The surface covered by this nanobody lies on the small subunit of a Bacillota phage terminase. It is a largely helical patch of aromatic, aliphatic and polar side chains, bordered by a loop and short strands.

Target sequence: MSMSPEQKEVNKIIKNTIKEMQEVNTYKPQFDATVKIYAETQQIYNRAYKDFIISGGKMMEEYTNNSGFTNIRKTATYLAIENLRSDLVNYRNILGLTPLGLKKINDEMKAKKKTSKLTQVMSKNG

Starting nanobody: QVQLVESGGGLVQAGGSLRLSCGASGTTGIIFWMGWYRQASGKQRELVASINPNGFAVYADSVKGRFTISRDNAKNTVYLQMNSLKPEDTAVYYCKAPEIRGKRQDSYWGQGTQVTVSS

Structure prediction before any mutation:
Amino acid sequence: MSMSPEQKEVNKIIKNTIKEMQEVNTYKPQFDATVKIYAETQQIYNRAYKDFIISGGKMMEEYTNNSGFTNIRKTATYLAIENLRSDLVNYRNILGLTPLGLKKINDEMKAKKKTSKLTQVMSKNG
Amino acid sequence: QVQLVESGGGLVQAGGSLRLSCGASGTTGIIFWMGWYRQASGKQRELVASINPNGFAVYADSVKGRFTISRDNAKNTVYLQMNSLKPEDTAVYYCKAPEIRGKRQDSYWGQGTQVTVSS
């Protein structure tokens, strides 16, 4: 069976994401599962966002309850997109592809170097 | 009271290029996406392209590969680069930018800019 257009898009996102991570030195094979989940989530977002825009891009709608009181609520399509966007930001932070995520990974690498250097000095003196 | 101002329309020969821009001013809320629509005489207004803050674009099938939308988030400005123009691209082009303030969404349209493509 040939690969679906959705699977081809996911694979392209995986390749691009790994390239981005390599450019900022955050890539390790241990991230492959997270990269895959991120790419799948990004593909779903892309499709949902396209459908949202084609259908008019409405974020809010009126809802009148049985008592005749009218309220404002998020549309189902916008709510889905909002939730997917939140997940995507979180994944990009984990992968070091945001300023905050990159800083956190770099700070952890600095802490490891400091601990390793201390251990090395202690070994030489012992 | 968002104001959208389009520019860049005009008369061009088939195969030519135009670049439209649309700036949003007077914003007090959040503009989640911006886009371009067009309306040919006697037809309904149709989506041409839209773009979100992350740069993800949606294009109508009729313009894919010929038109490119881009966005400057800091200026709340959207651009439409139109290449390989055809007479069927002749229309008034409108910028759209829905603004969210609290739980309310208001959709603003520009006045439109005429694009005319002659054979």

Numbering runs sequentially along each chain, with no antibody scheme. All structures and effects on binding here were computed, reflecting a model's assessment of the interface, and none was measured.

At the start, the binder's CDR1 residues Phe32 and Trp33 lay around target Phe52. CDR2 followed the target helix bearing Asn46, Tyr49, Lys50 and Ile53, while CDR3 reached target Met59, Met60 and Ile72. Each design was made by editing the best binder so far, which I'll call the working design.

The first design was Val58Ile + Gly102Arg. In CDR2, Val58 had touched target Tyr49, Lys50 and Ile53, whereas Gly102 in CDR3 had no steady partner. Computed binding went down, and the starting sequence stayed in place. The variant could not be placed reliably on the target, so its contacts offered no explanation, and neither edit could be singled out.

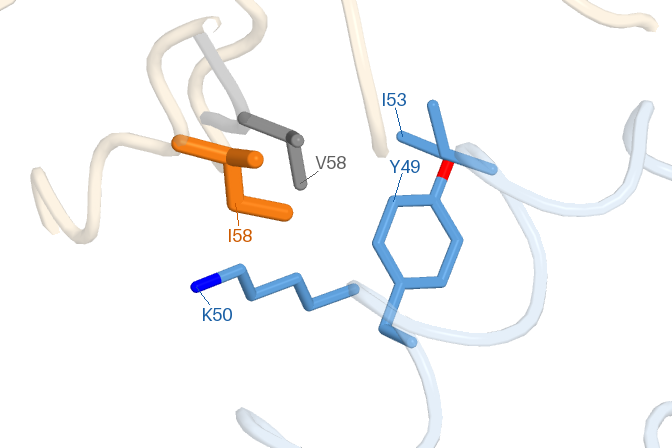
Val58Ile beside target Tyr49, Lys50 and Ile53, with the old side chain gray, the new one orange and target residues blue. Only one of the repeated predictions is pictured each time, with dashes for its possible hydrogen bonds; the discussion ignores those that don't recur across predictions.

Next came Asn52Glu, at a CDR2 position where the asparagine had rested against target Tyr49. This was expected to be a weaker binder and was set aside. No dependable binding geometry emerged. Glutamate is longer than asparagine and carries a charge, which may have been hard to accommodate in the otherwise unchanged starting sequence.

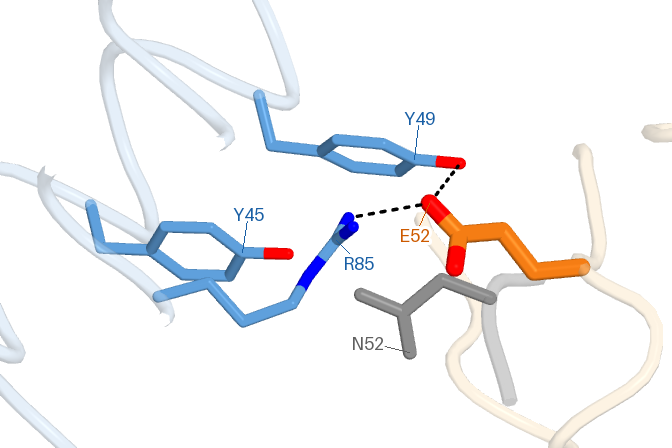
Asn52Glu with target Tyr45, Tyr49 and Arg85.

Asn52Glu + Ile100Leu + Lys103Ser combined that edit beside target Tyr49 with changes in CDR3, where Ile100 had touched target Met59 and Lys103 had touched target Ile72. Computed binding went up sharply, and this became the working design.

Glu52 now hydrogen-bonded to target Tyr45 and lay against both that ring and target Tyr49. Leu100 reached target Met59 and Met60, and Ser103 still met target Ile72. Elsewhere, binder Phe32 gained target Ile81, while target Tyr49 picked up a contact from binder Trp33 and a hydrogen bond from binder Ser50. Since Asn52Glu alone had been unfavorable, one or both CDR3 edits probably let the binder settle where the carboxylate could accept a bond from the tyrosine hydroxyl.

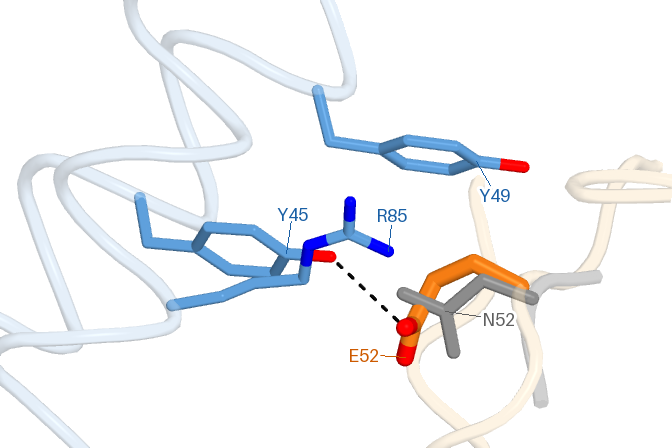
Asn52Glu shown among target Tyr45, Tyr49 and Arg85.

Asn54Thr + Asp106Trp changed a CDR2 and a CDR3 residue, neither in steady contact with the target. The pair was expected to help, and both edits were carried forward. The new residues made no steady contact either, so the interface did not explain the gain. An effect on loop shape was possible.

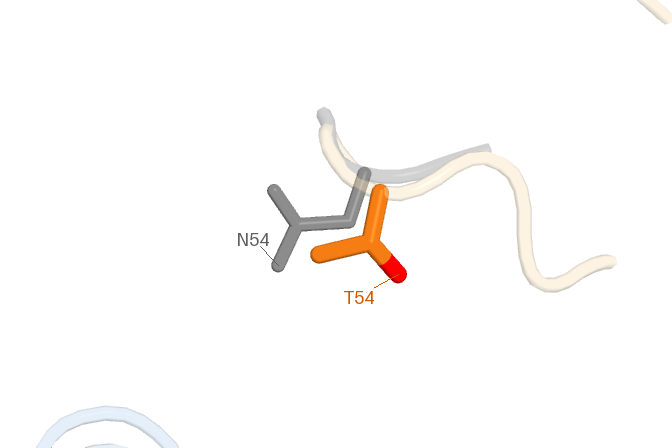
Asn54Thr, with no target residue near enough to draw.

Phe32Trp + Ser50Ile + Leu100Tyr involved all three CDRs. Phe32 had sat among target Tyr49, Phe52, Tyr78, Ile81 and Arg85. Ser50 had hydrogen-bonded to target Tyr49 and touched target Ile53, and Leu100 had covered target Met59 and Met60. Computed binding went down steeply, and the edits were dropped. The model found no convincing complex. Larger rings may have crowded the interface, and isoleucine lacks the serine hydroxyl, but these effects could not be separated.

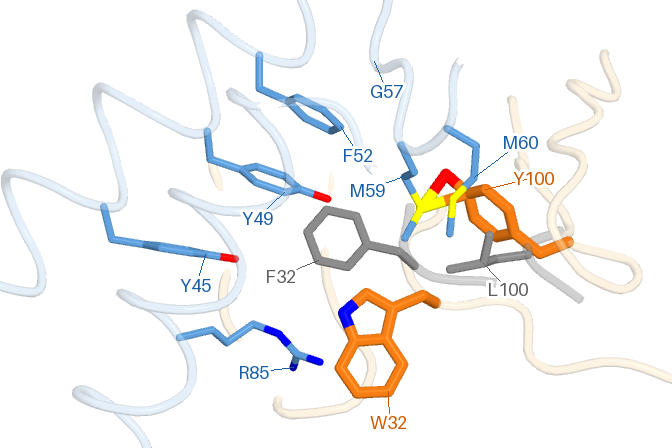
Phe32Trp and Leu100Tyr with target residues including Tyr49, Phe52, Met59 and Met60.

Trp33Met replaced a CDR1 ring that had lain against target Tyr49, Phe52, Ile53 and Gly57 and hydrogen-bonded to that glycine's backbone. The result was expected to be a much weaker binder, so Trp33 stayed. Methionine reached the same residues without the hydrogen bond, while binder Gln105 gained a bond to the target Gly57 backbone and lost contact with target Met60. The site likely favors the indole, which supplies a broad flat face and an NH donor together.

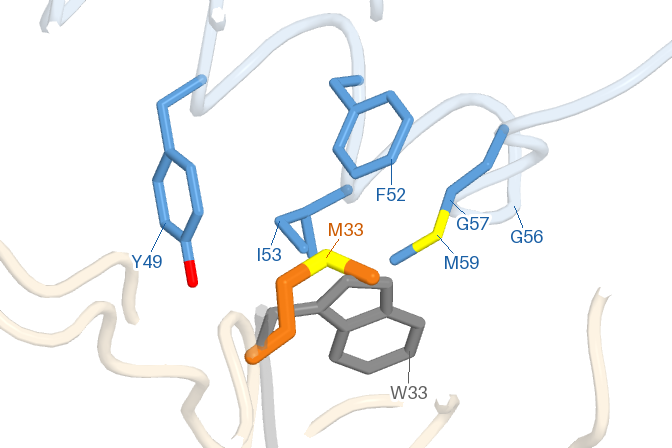
Trp33Met against target Tyr49, Phe52, Ile53 and Gly57.

In CDR2, Phe56Ile altered a residue that had touched target Asn46 and Tyr49. Computed binding went up, and Ile56 joined the working design. It kept target Asn46 and exchanged target Tyr49 for Tyr45. A compact, branched hydrophobic side chain may fit this stretch of helix better than a ring.

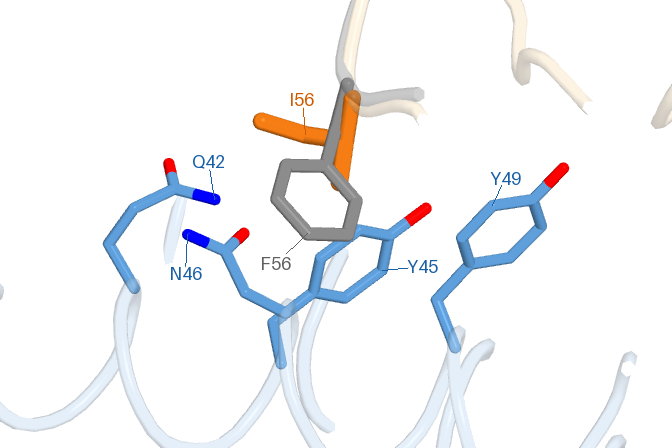
Phe56Ile beside target Gln42, Tyr45, Asn46 and Tyr49.

Ile51Tyr changed a CDR2 residue whose backbone had hydrogen-bonded to target Tyr49. It was expected to hurt badly and was not kept. The binder's placement became uncertain. This side chain usually points into a nanobody's own core, so a bulky ring could have distorted the backbone presented to the target.

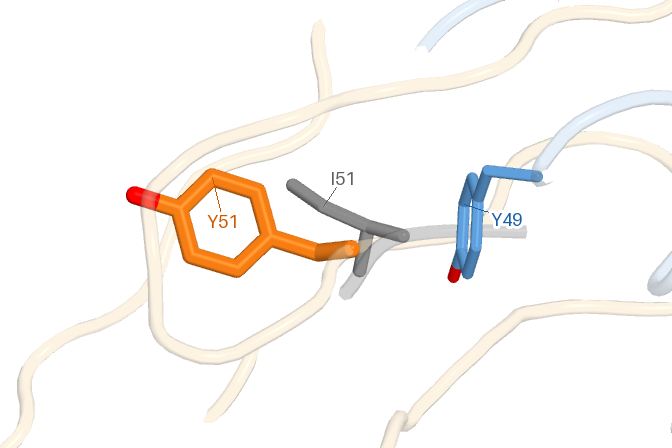
Ile51Tyr near target Tyr49.

Ile51Phe + Leu100His paired that same site, with its backbone bond to target Tyr49, with the leucine lying over target Met59 and Met60. Computed binding went far down, leaving the working design unchanged. There was no trustworthy arrangement to inspect. Crowding at binder position 51 would fit the previous result, though a polar histidine might also suit the methionines poorly.

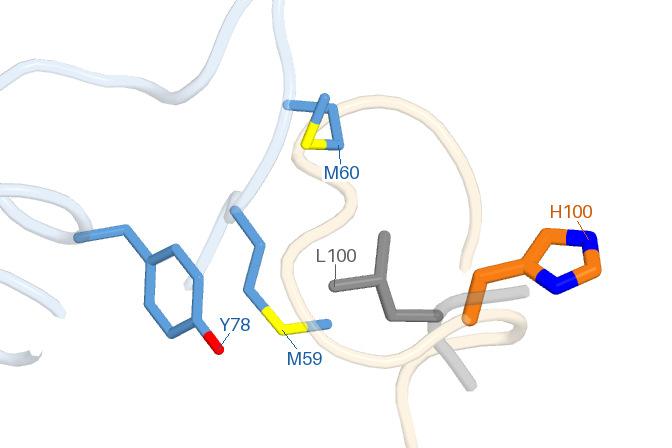
Leu100His laid onto the earlier design's pose, with target Met59, Met60 and Tyr78.

Ile56Tyr put a phenol where the isoleucine had met target Tyr45 and Asn46. This was expected to be a weaker binder, and Ile56 remained. Tyrosine touched target Asn46 and Tyr49, as phenylalanine had, and binder Arg104 lost its contact with target Ile72. Both aromatics thus missed target Tyr45, suggesting that shape mattered here.

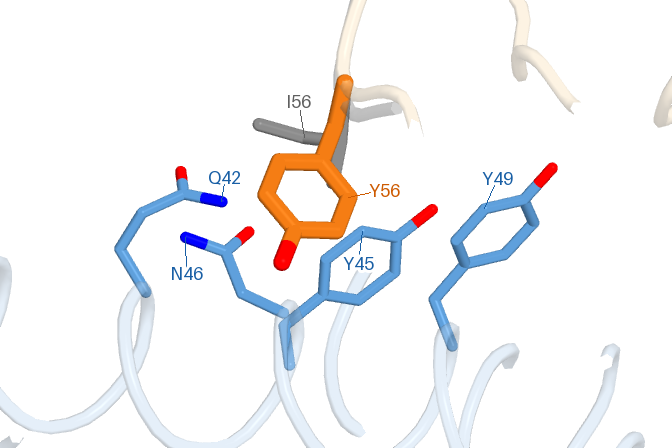
Ile56Tyr alongside target Gln42, Tyr45, Asn46 and Tyr49.

Phe32Val + Glu52Gln edited the ring nestled among target Tyr49, Phe52, Tyr78, Ile81 and Arg85, together with the glutamate bonded to target Tyr45. Computed binding went down a long way, and neither edit was retained. The prediction did not settle on a reliable complex. Valine may have underfilled the pocket, and a neutral amide may have been a poorer acceptor than a carboxylate.

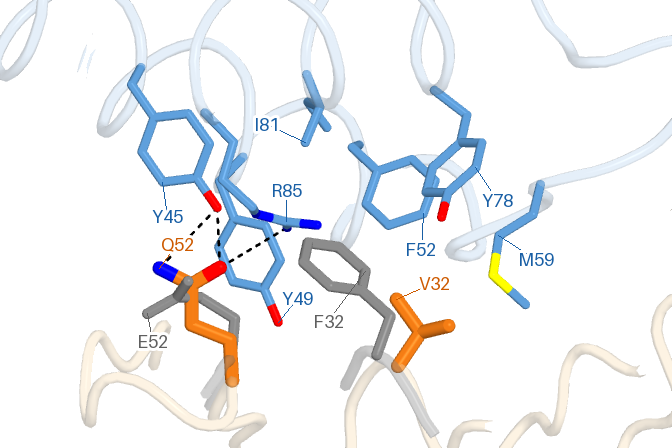
Phe32Val and Glu52Gln with target Tyr45, Tyr49, Phe52, Tyr78, Ile81 and Arg85.

Ser103Glu placed a charge at a CDR3 position that by now only grazed target Met60 and Ile72. Computed binding was essentially unchanged, and the working design kept serine. Glutamate brushed the same residues just as lightly, which suggested a tolerant spot at the rim.

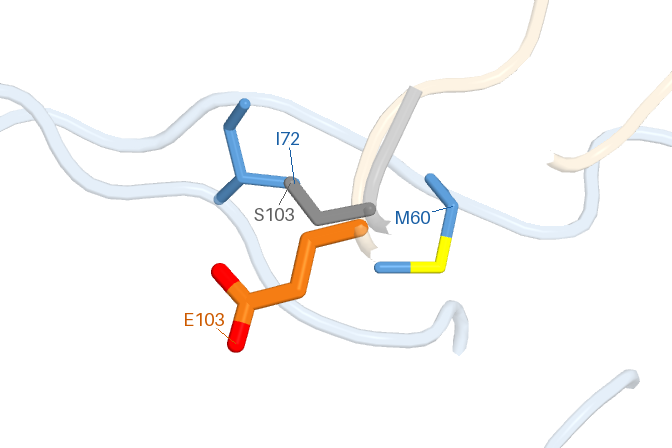
Ser103Glu near target Met60 and Ile72.

Ile56Thr + Val58Ile lay within CDR2, where Ile56 had contacted target Tyr45 and Asn46, and Val58 target Tyr49 and Lys50. Together the edits were expected to hurt, and they were discarded. Yet the old contacts survived: Thr56 added target Tyr49 and a hydrogen bond to target Asn46, and Ile58 added target Ile53. The extra contacts did not account for the decline. Burying a hydroxyl or fitting a larger side chain may have cost more than it returned.

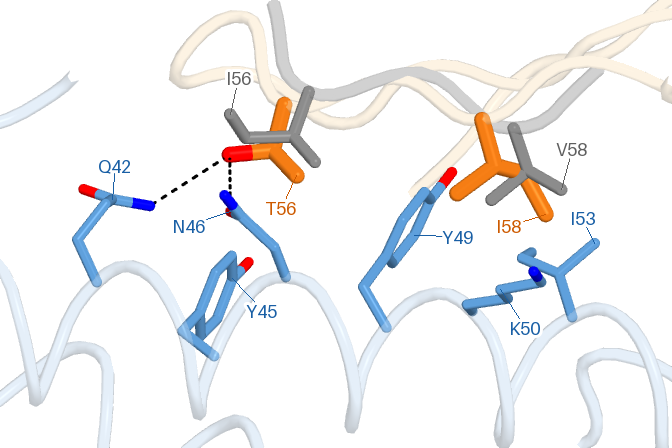
Ile56Thr and Val58Ile along target Tyr45, Asn46, Tyr49, Lys50 and Ile53.

The next design was Phe32Ser + Val58Leu + Arg104Ser. Phe32 had occupied the pocket around target Phe52 and Tyr78, Val58 had met target Tyr49 and Lys50, and Arg104 in CDR3 had leaned on target Ile72. It was expected to be a far weaker binder and was not adopted. No clear docking emerged. Trading a buried ring for a small polar group was a plausible cause, although the other edits could have contributed.

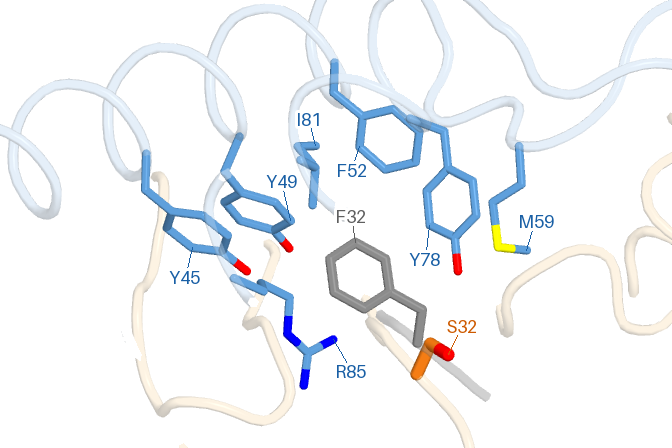
Phe32Ser laid onto the earlier design's pose, with target Tyr49, Phe52, Tyr78, Ile81 and Arg85.

Ser107Asp changed a CDR3 residue with no lasting target contact. Computed binding held about level, so serine stayed. Aspartate found no partner either, and its charge was probably too far away to matter.

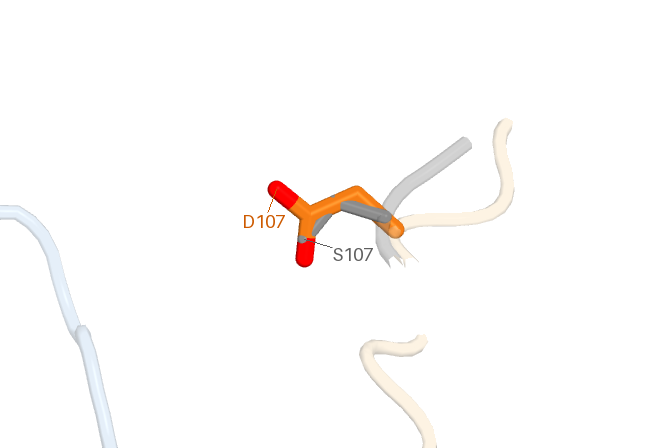
Ser107Asp, with no target residue within drawing distance.

Glu52Val swapped the side chain that had lain against target Tyr45 and Tyr49 and hydrogen-bonded to the former. Computed binding went down heavily, and Glu52 was retained. Valine touched only target Tyr49. Binder Phe32 lost target Tyr49 and Arg85, both it and binder Pro98 gained target Met59, and binder Arg104 formed a salt bridge with target Glu62. The link to target Tyr45 apparently helped seat this binder, and the new contacts did not make up for it.

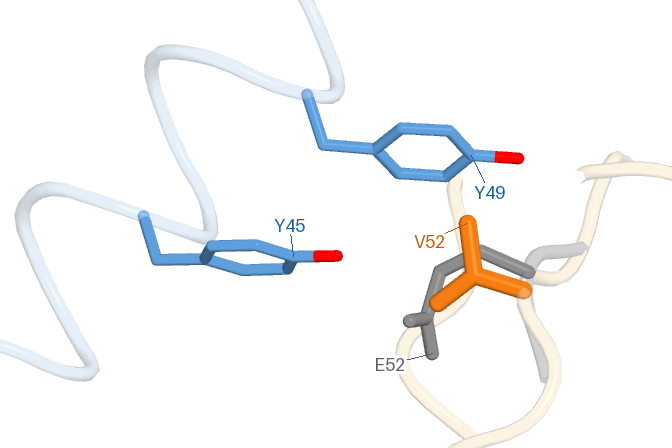
Glu52Val beside target Tyr45 and Tyr49.

Ile51Phe + Leu100Tyr introduced rings at the residue whose backbone bonded to target Tyr49 and at the one covering target Met59 and Met60. The combination was expected to hurt greatly and was left behind. Its geometry was too uncertain to read. Every design with a ring at either position had fared similarly, consistent with limited room, though position 100 was never edited alone.

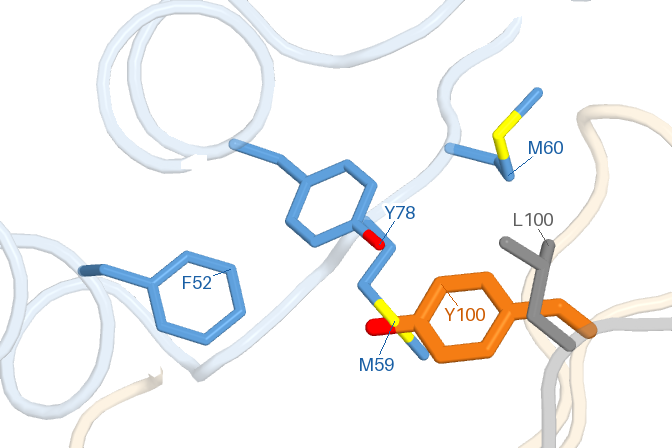
Leu100Tyr laid onto the earlier design's pose, with target Phe52, Met59, Met60 and Tyr78.

Phe32Leu + Ile56Tyr changed the ring in the pocket around target Phe52 and Tyr78, plus the isoleucine beside target Tyr45 and Asn46. Computed binding went down by a large margin, and the working design stood. The model could not position the variant with confidence. Ile56Tyr alone had caused a smaller drop, so leucine probably added to the loss by filling the pocket less well.

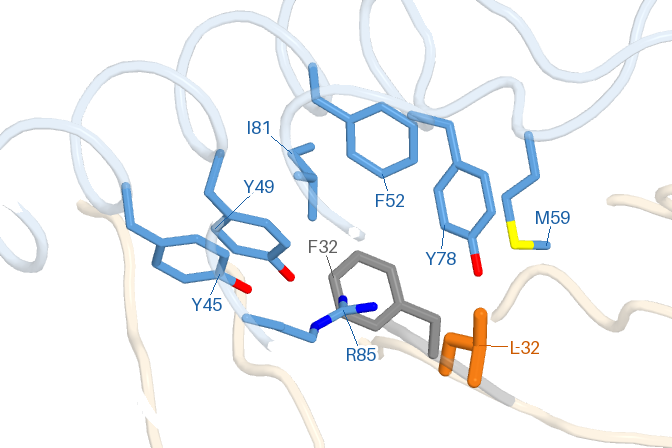
Phe32Leu among target Tyr49, Phe52, Tyr78, Ile81 and Arg85.

The best design overall carried Asn52Glu + Asn54Thr + Phe56Ile + Ile100Leu + Lys103Ser + Asp106Trp. It was expected to be a much stronger binder than the start, and its interface was predicted with confidence.

Final sequence: QVQLVESGGGLVQAGGSLRLSCGASGTTGIIFWMGWYRQASGKQRELVASIEPTGIAVYADSVKGRFTISRDNAKNTVYLQMNSLKPEDTAVYYCKAPELRGSRQWSYWGQGTQVTVSS

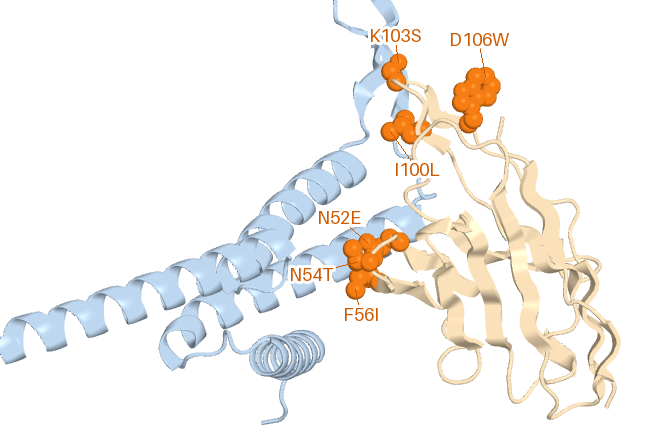
The whole final complex, with the target pale blue, the binder pale orange and side chains that differ from the start as orange spheres.

For this target, the predictions favored an aromatic center in CDR1. Binder Phe32 filled the pocket formed by target Tyr49, Phe52, Tyr78, Ile81 and Arg85, and binder Trp33 combined a broad ring with a bond to the target Gly57 backbone. The case for Trp33 was direct, whereas Phe32 was only replaced alongside other edits.

Along the target helix, they favored hydrogen bonds to the tyrosines, flanked by modest hydrophobic side chains. Binder Ser50 and the Ile51 backbone engaged target Tyr49, with binder Ile56 and Val58 alongside and framework Leu47 on target Ile53. Binder Glu52 engaged target Tyr45, but was favored only once Leu100 and Ser103 came with it. In CDR3, the preferred arrangement put aliphatic Leu100 over target Met59 and Met60, Gln105 on the target Met59 backbone and Arg104 against target Ile72. Binder positions 103 and 107 accepted a negative charge without predicted benefit.

The predictions argued against rings at binder positions 51 and 56, and less certainly at 100. They also disfavored resizing Phe32 or giving up the hydrogen-bonding side chains of Trp33 and Glu52, even when new contacts appeared elsewhere.